# Design review: a minibinder for a response regulatory domain

The target is a response regulatory domain-containing protein from Verrucomicrobiota.

Target sequence: MKRKSHILAVDDEPIIGESIAFLLEAPHRKVVVASDGQQALALAAKEKFDIVITDHRMPRSGGLELVKKLRQRNYNGKIVILSAYLSPENIGTYEELAVDEVVGKPFDSTELRDIIADLEEEIDEAI

Starting binder: MLDEERLDRIEKFFETVIELLREAGFEELAEEIEEAFEDFREAREEGDDTPEAYEKLADAVEKMMRAYERLKYLYEGMSDLAQ

Predicted complex (target, then binder):
């Protein structure tokens, strides 16, 4: 029915990543969890992801560094940022890096699911 | 189909968080998470692979996550003040 959607969820607390993966569970989705930016980059080098969801604030190497490196390595898929707070400088930089959505924390599952579904539809339409 | 190993990890984690909060004296926070945790446990005991069963589990996970993220934010703020 739907083409498979490959999603990478990045959060320095593995259980939060696992919870996000559970909230997004669907037959047309494969959600992979990474616990930091280095693991996320390694996974993205081995597998093609349609959507990357990353926490903004992570120890040592945050979501901004991850997004910069993903774009430098020609990741052209969708990017969603999860954050309780973003400075105007960070917002501007994410915009320059073509981040597709910023979602506030704490978020509800309906909001996250709707954003992901909209992005999946955009991907399907872009042929 | 529900991933039982993922649900086991989620259940065990929040059970531990509740226990730790009570040991530290944060009873109101522990109770907030425990209400959602009990809903989670009840939904898992049904064992159904239906949209309704999934939504009950998802609602409980969301509530536990939201409470946990609020706690994390408060703790980080308190840590800053302690320095």
């Amino acid at each position: 029915m739907k083409r498979k959607s490959h999603i990478l969820a990045v959060d320095d607390e593995p259980i939060i990543g696992e919870s996000i993966a559970f909230l997004l569970e669907a037959p047309h989705r494969k959600v992979v969890v990474a616990s930091d930016g280095q693991q996320a980059l390694a996974l993205a080098a081995k597998e093609k992801f349609d959507i990357v969801i990353t926490d903004h604030r992570m120890p040592r190497s945050g979501g901004l560094e991850l997004v910069k490196k993903l774009r430098q390595r020609n990741y052209n898929g969708k990017i969603v940022i999860l954050s309780a707070y973003l400075s105007p400088e960070n917002i501007g930089t994410y915009e320059e890096l073509a981040v597709d959505e910023v979602v506030g924390k704490p978020f509800d599952s309906t909001e996250l699911r709707d954003i992901i579904a909209d992005l999946e539809e955009e991907i399907d339409e872009a042929i | 189909m529900l991933d039982e190993e993922r649900l086991d990890r989620i259940e065990k984690f929040f059970e531990t968080v509740i226990e730790l909060l009570r040991e530290a004296g944060f009873e109101e926070l522990a109770e907030e998470i425990e209400e959602a945790f009990e809903d989670f446990r009840e939904a898992r005991e049904e064992g159904d692979d239906t949209p309704e069963a999934y939504e009950k589990l998802a609602d409980a996970v969301e509530k536990m996550m939201r409470a946990y993220e609020r706690l994390k934010y408060l703790y980080e703020g308190m840590s800053d003040l302690a320095q």

All structures and outcomes here come from computational prediction, and none is measured in an experiment.

## Helices 1 and 3 against the target

The first candidate, V61I with R66Q in binder helix 3, ranks about level with the starting design. Ile61 keeps valine's contacts with target Ser19 and Phe22 but loses Leu23. Gln66 still lies against target Pro106, without arginine's hydrogen bond to the Phe107 backbone. The starting design remains the parent, which is replaced only when a candidate ranks better.

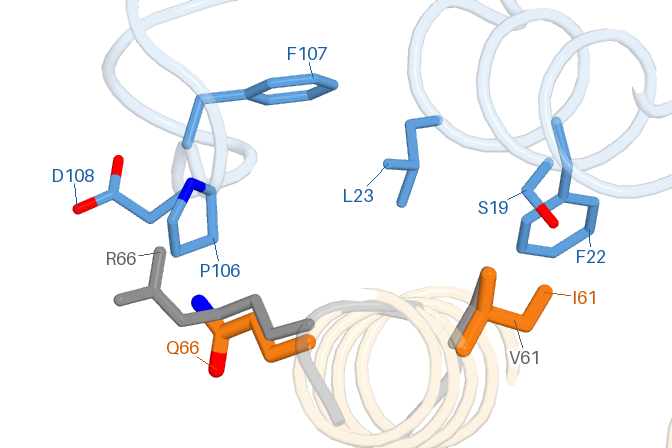
V61I and R66Q near target Ser19, Phe22, Leu23, Pro106 and Phe107, with old side chains gray, new ones orange and target residues blue. Dashes in these pictures mark polar contacts in a single prediction; a bond that most other predictions lack is treated as absent in the text.

R6K with E62K ranks worse. In the parent, Arg6 of helix 1 forms a salt bridge with target Glu18 and leans on Phe22, while Glu62 of helix 3 hydrogen-bonds to target Ser109. The candidate cannot be placed reliably, so its contacts are unknown, and neither change can be singled out.

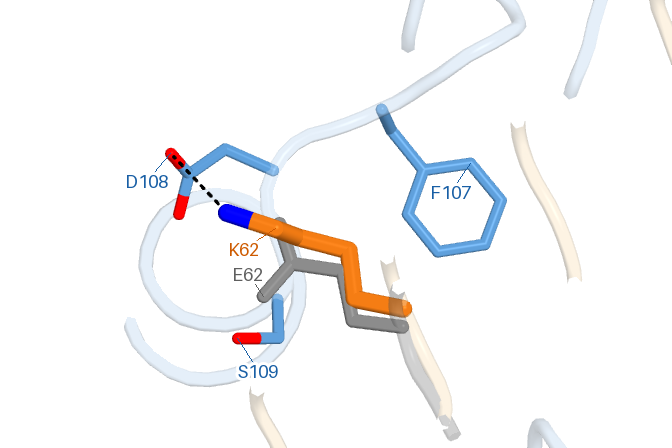
E62K beside target Phe107, Asp108 and Ser109.

Pairing R6K with E55K also comes out behind in the prediction. Glu55 in helix 3 forms a salt bridge with target Arg113, which lysine might repel, and the shorter Lys6 might reach target Glu18 less well. Either could contribute, but the binding geometry is again uncertain.

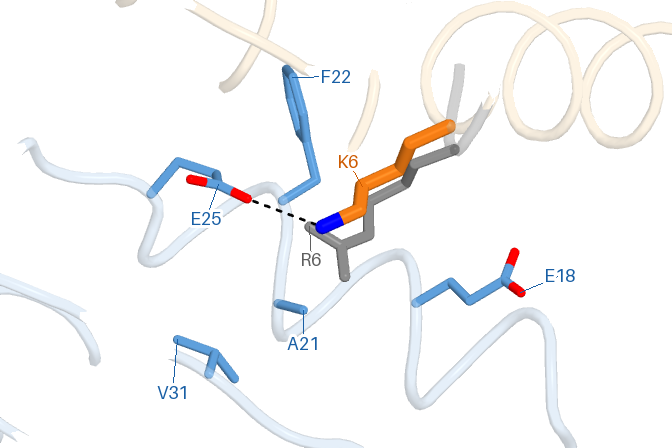
R6K with target Glu18, Ala21, Phe22 and Glu25.

I10H, in helix 1, leaves the ranking essentially unchanged. Ile10 touches target Ile15, whereas histidine meets Phe22 and hydrogen-bonds to Glu25. Binder Arg6 loses its salt bridge and Leu7 leaves target Phe22, so gains and losses may cancel.

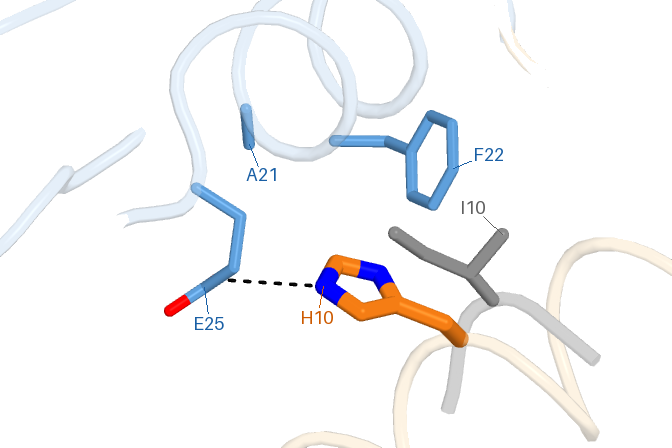
I10H near target Ala21, Phe22 and Glu25, with the old binder overlaid on the new pose.

F14D with Y54L is neither favored nor disfavored by the calculation. Phe14 in helix 1 only grazes target Ser19, but Tyr54 in helix 3 hydrogen-bonds to target Arg113 and the backbone of Phe22 and Leu23. Neither replacement holds a lasting contact. A new salt bridge from binder Arg6 to target Glu25 may compensate.

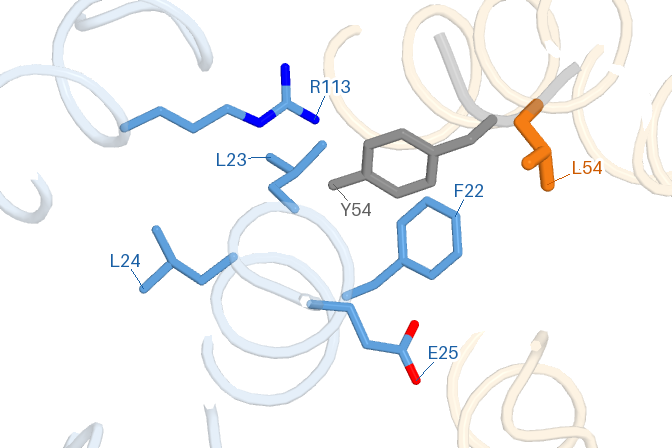
Y54L beside target Phe22, Leu23 and Arg113.

With R9Y and V61I, predicted affinity stays about the same. Position 9 in helix 1 trades its salt bridge to target Glu18 for packing against Pro14, Ile15 and Glu18, plus a hydrogen bond to the Ile15 backbone. Ile61 retains only target Phe22, which may offset the added packing.

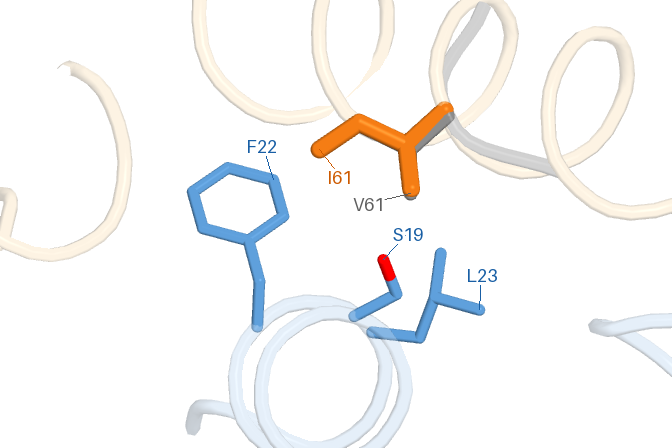
V61I facing target Ser19, Phe22 and Leu23.

## The target's Lys105–Ser109 stretch and Glu18

E62R alone is disfavored by the calculation. Glu62 sits close to target Asp108, so a positive charge looks attractive, yet the candidate has no dependable placement. Glutamate's hydrogen bonds to the side chain and backbone of target Ser109 probably outweigh that repulsion, and arginine's side chain cannot stand in as an acceptor.

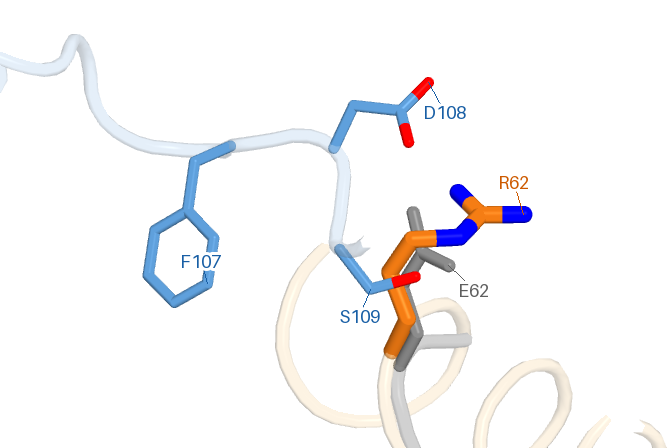
E62R next to target Phe107, Asp108 and Ser109.

M65W ranks far worse. Met65 in helix 3 fits among target Ser19, Leu23 and Phe107, while the tryptophan version yields no trustworthy complex. A site that accommodates a slim, flexible side chain likely lacks room for a rigid double ring.

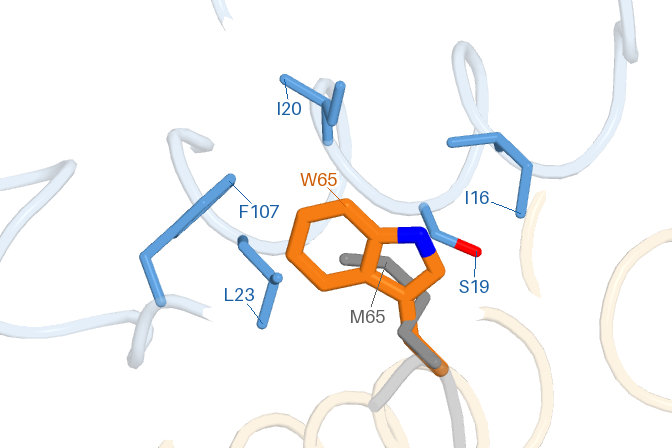
M65W among target Ile16, Ser19, Ile20, Leu23 and Phe107.

One turn along the helix, E69W ranks on a par with the parent. Glutamate pairs with target Lys105 but lies near the acidic Asp11 and Glu13. Tryptophan instead covers target Ile16, Lys105, Pro106 and Phe107, while binder Met65 loses touch with Phe107. The exchange appears roughly even.

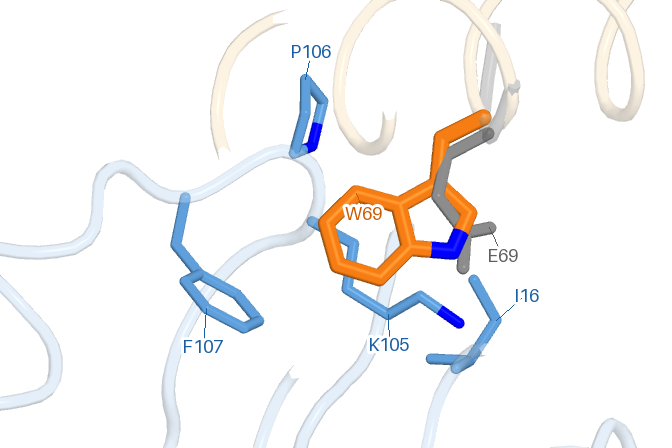
E69W against target Ile16, Lys105, Pro106 and Phe107.

With R6E, predicted affinity decreases sharply. The change puts a negative charge where arginine pairs with target Glu18 and rests on Phe22. Repulsion is a plausible cause, though the new complex is too uncertain to show it.

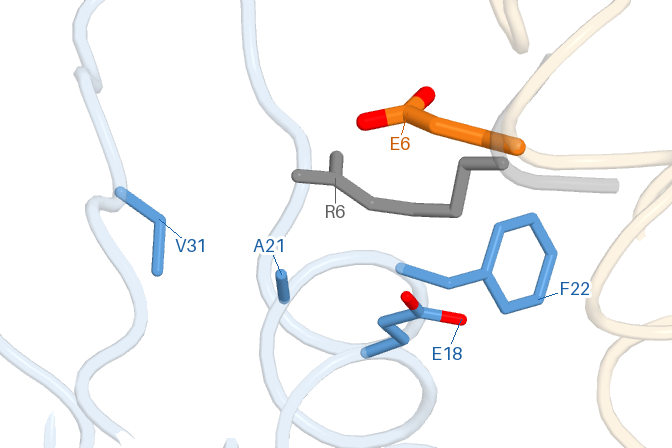
R6E near target Glu18, Ala21, Phe22 and Val31.

## Around target Phe22 and Glu13

L57I, in helix 3, ranks better and becomes the parent. Both side chains touch target Phe22, so the benefit may be indirect, with the different branching reseating helix 1. Binder Ile10 moves from target Ile15 to Phe22, and binder Phe13 gains target Pro14 and Glu18.

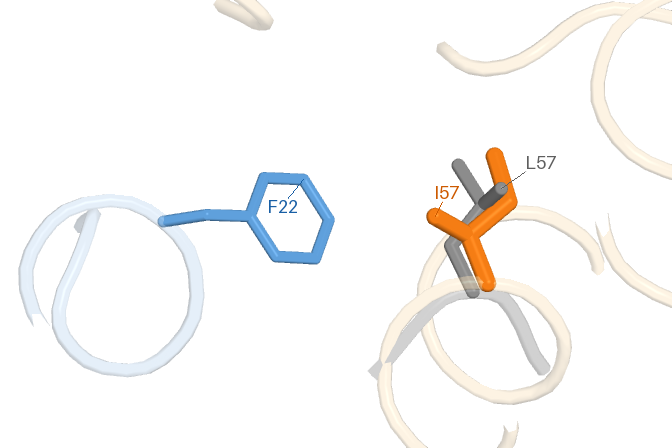
L57I beside target Phe22.

Adding I10L and K72L makes the modelled interaction stronger, and both are carried forward. Position 10 stays on target Phe22. In the parent, Lys72 of helix 3 touches target Glu13 and pairs with Asp55, but also sits near the positive Lys105. Leucine keeps the Glu13 contact and sheds both charge interactions. Relief of repulsion may help, although the changes are not tested separately.

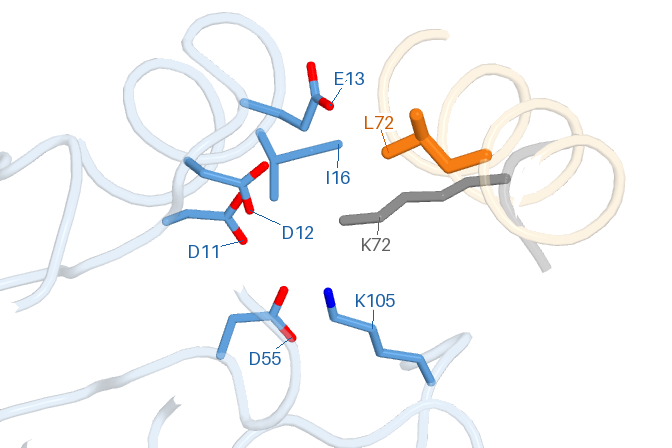
K72L with target Glu13, Ile16, Asp55 and Lys105.

Y54F with Y68Q comes out behind this parent. Phe54 still meets target Phe22 but lacks the hydroxyl that bonds to the target backbone and Arg113. Gln68, further along helix 3, preserves tyrosine's hydrogen bond to target Glu13 and its contacts with Ile15 and Ile16, but no longer packs against Glu13. Either loss could matter, and the earlier tolerance of Y54L cautions against blaming position 54 alone.

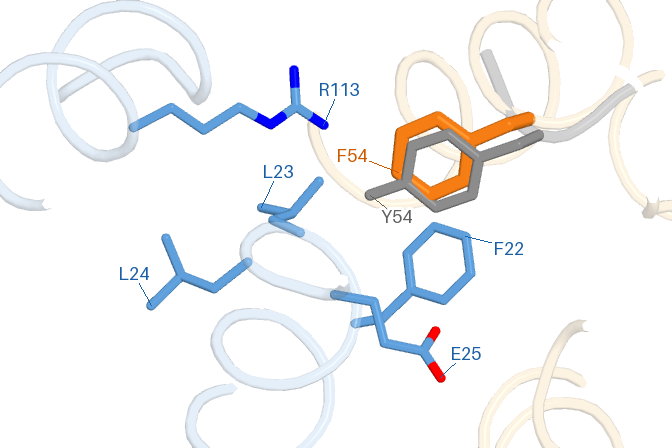
Y54F near target Phe22, Leu23 and Arg113.

L10Y with D80K makes the modelled interaction much weaker. Tyr10 keeps target Phe22 and adds packing and a backbone hydrogen bond at Glu18, but binder Arg6 and Leu7 lose Phe22, and the Arg6 bridge to Glu18 disappears. In helix 4, Lys80 turns a salt bridge with target Arg57 into a meeting of like charges. Crowding and repulsion are both credible causes.

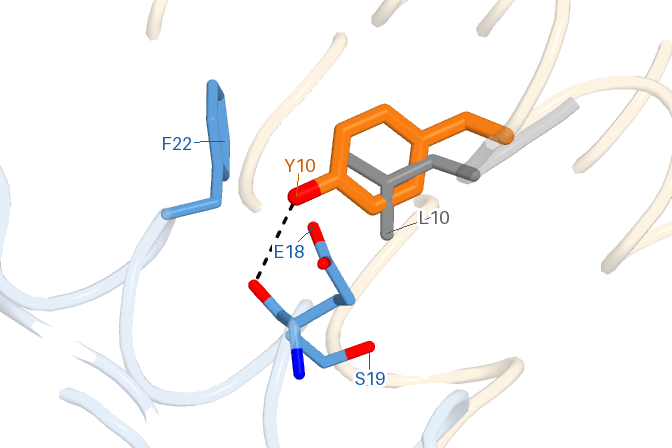
L10Y facing target Glu18, Ser19 and Phe22.

## The binder's loops and flanking helices

Predicted affinity increases with the loop changes L2M and E76P, and both join the parent. Leu2 only brushes target Phe22 and Glu25, whereas methionine settles against Phe22. Pro76 gives up a salt bridge to target Arg57 and makes no stable contact, while binder Ser79 gains a hydrogen bond to target Glu13. The gain could reflect better coverage of Phe22, a loop reshaped by proline, or both.

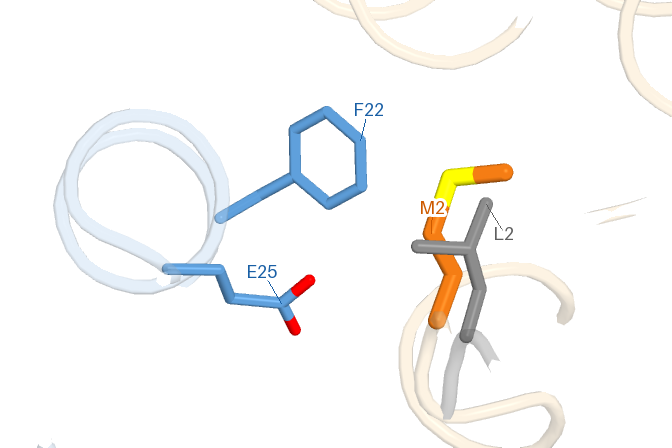
L2M near target Phe22 and Glu25.

M2L with A82F ranks worse. Leu2 still reaches target Phe22, Phe82 in helix 4 finds target Ile15 where alanine has no regular partner, and binder Arg66 gains target Pro106. These contacts do not explain the decline.

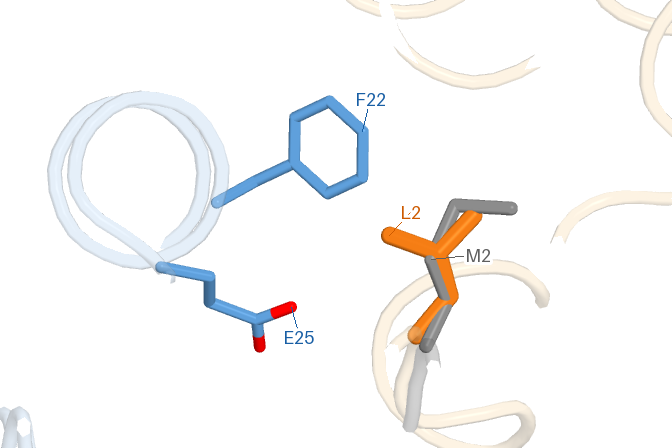
M2L beside target Phe22 and Glu25.

E4Q with L10I, both in helix 1, makes little difference to the ranking. Position 4 stays clear of the target, and either isomer at position 10 touches target Phe22. This hints that K72L matters more than I10L in their shared gain, without establishing it.

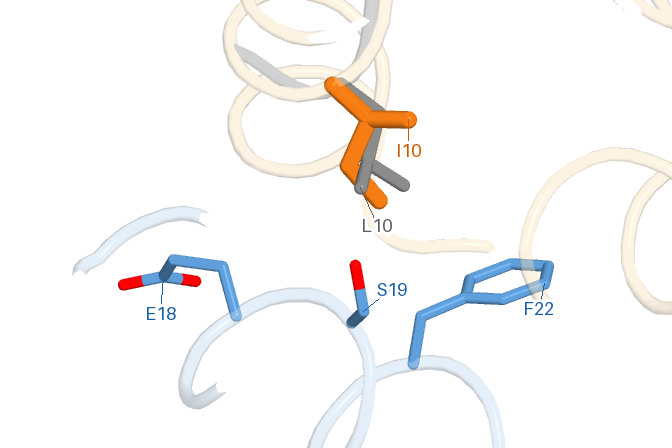
L10I with target Glu18, Ser19 and Phe22.

The candidate carrying F26L and D48E comes out about even. Both are conservative changes in binder loops that do not consistently engage the target before or after, which probably accounts for the result.

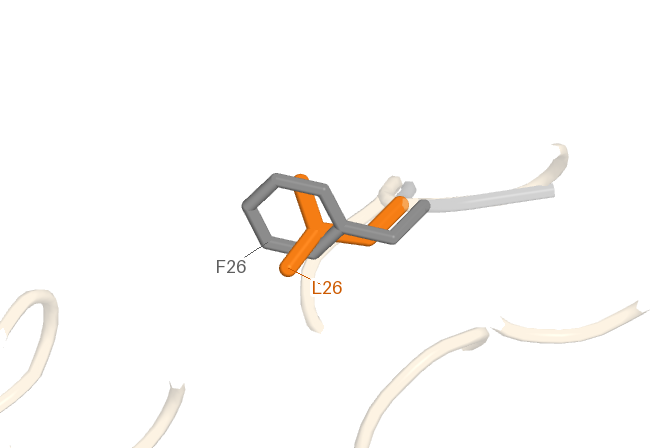
F26L, with no target residue near enough to draw.

M2L with I57Y is disfavored by the calculation. Leu2 only skims target Phe22, where methionine packs. Tyr57 keeps isoleucine's contact with that ring, while binder Glu62 loses its packing against target Ser109. The larger side chain may shift helix 3, but M2L appears in both this candidate and the disfavored one with A82F, so it may share responsibility.

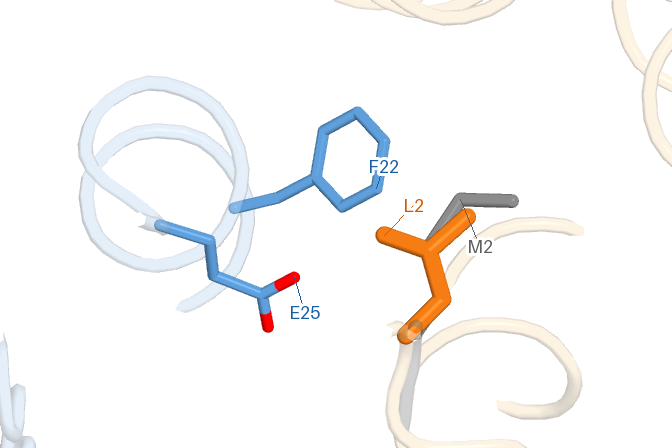
M2L shown with target Phe22 and Glu25.

## The interface as a whole

The best design carries L2M, I10L, L57I, K72L and E76P. It ranks far better than the starting binder, and its interface is predicted with confidence.

Final sequence: MMDEERLDRLEKFFETVIELLREAGFEELAEEIEEAFEDFREAREEGDDTPEAYEKIADAVEKMMRAYERLLYLYPGMSDLAQ

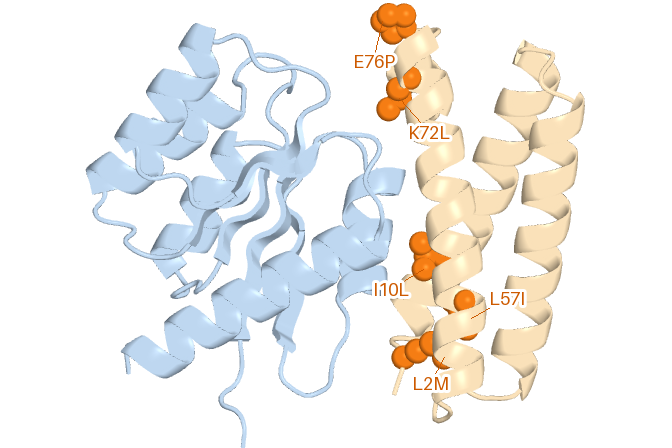
The whole final complex, with the target pale blue, the binder pale orange and side chains that differ from the start as orange spheres.

The predictions favor a binder that surrounds target Phe22 with mostly medium-sized hydrophobic side chains: Met2, Leu7, Leu10 or Ile10, Ile57 and Val61, alongside Tyr54. Only Ile57 has a benefit shown in isolation. Binder Phe13, Val17, Met64 and Tyr68 cover target Ile15, and a flexible Met65 fits among target Ile16, Ser19, Leu23 and Phe107.

Around this core, the predictions favor Arg6 facing target Glu18 and Glu25, and a hydrogen-bond acceptor, Glu62, facing target Ser109. The best design meets target Glu13 with uncharged Tyr68, Leu72 and Ser79, with Pro76 in the intervening loop. Binder position 69 accepts either glutamate or tryptophan.

The clearest things to avoid are charge reversal at binder positions 6 and 62 and tryptophan at 65. Tyrosine at 10 or 57, lysine at 6, 55 or 80, and the pairs Y54F with Y68Q and M2L with A82F also deserve caution, though the predictions disfavor them only as combined changes.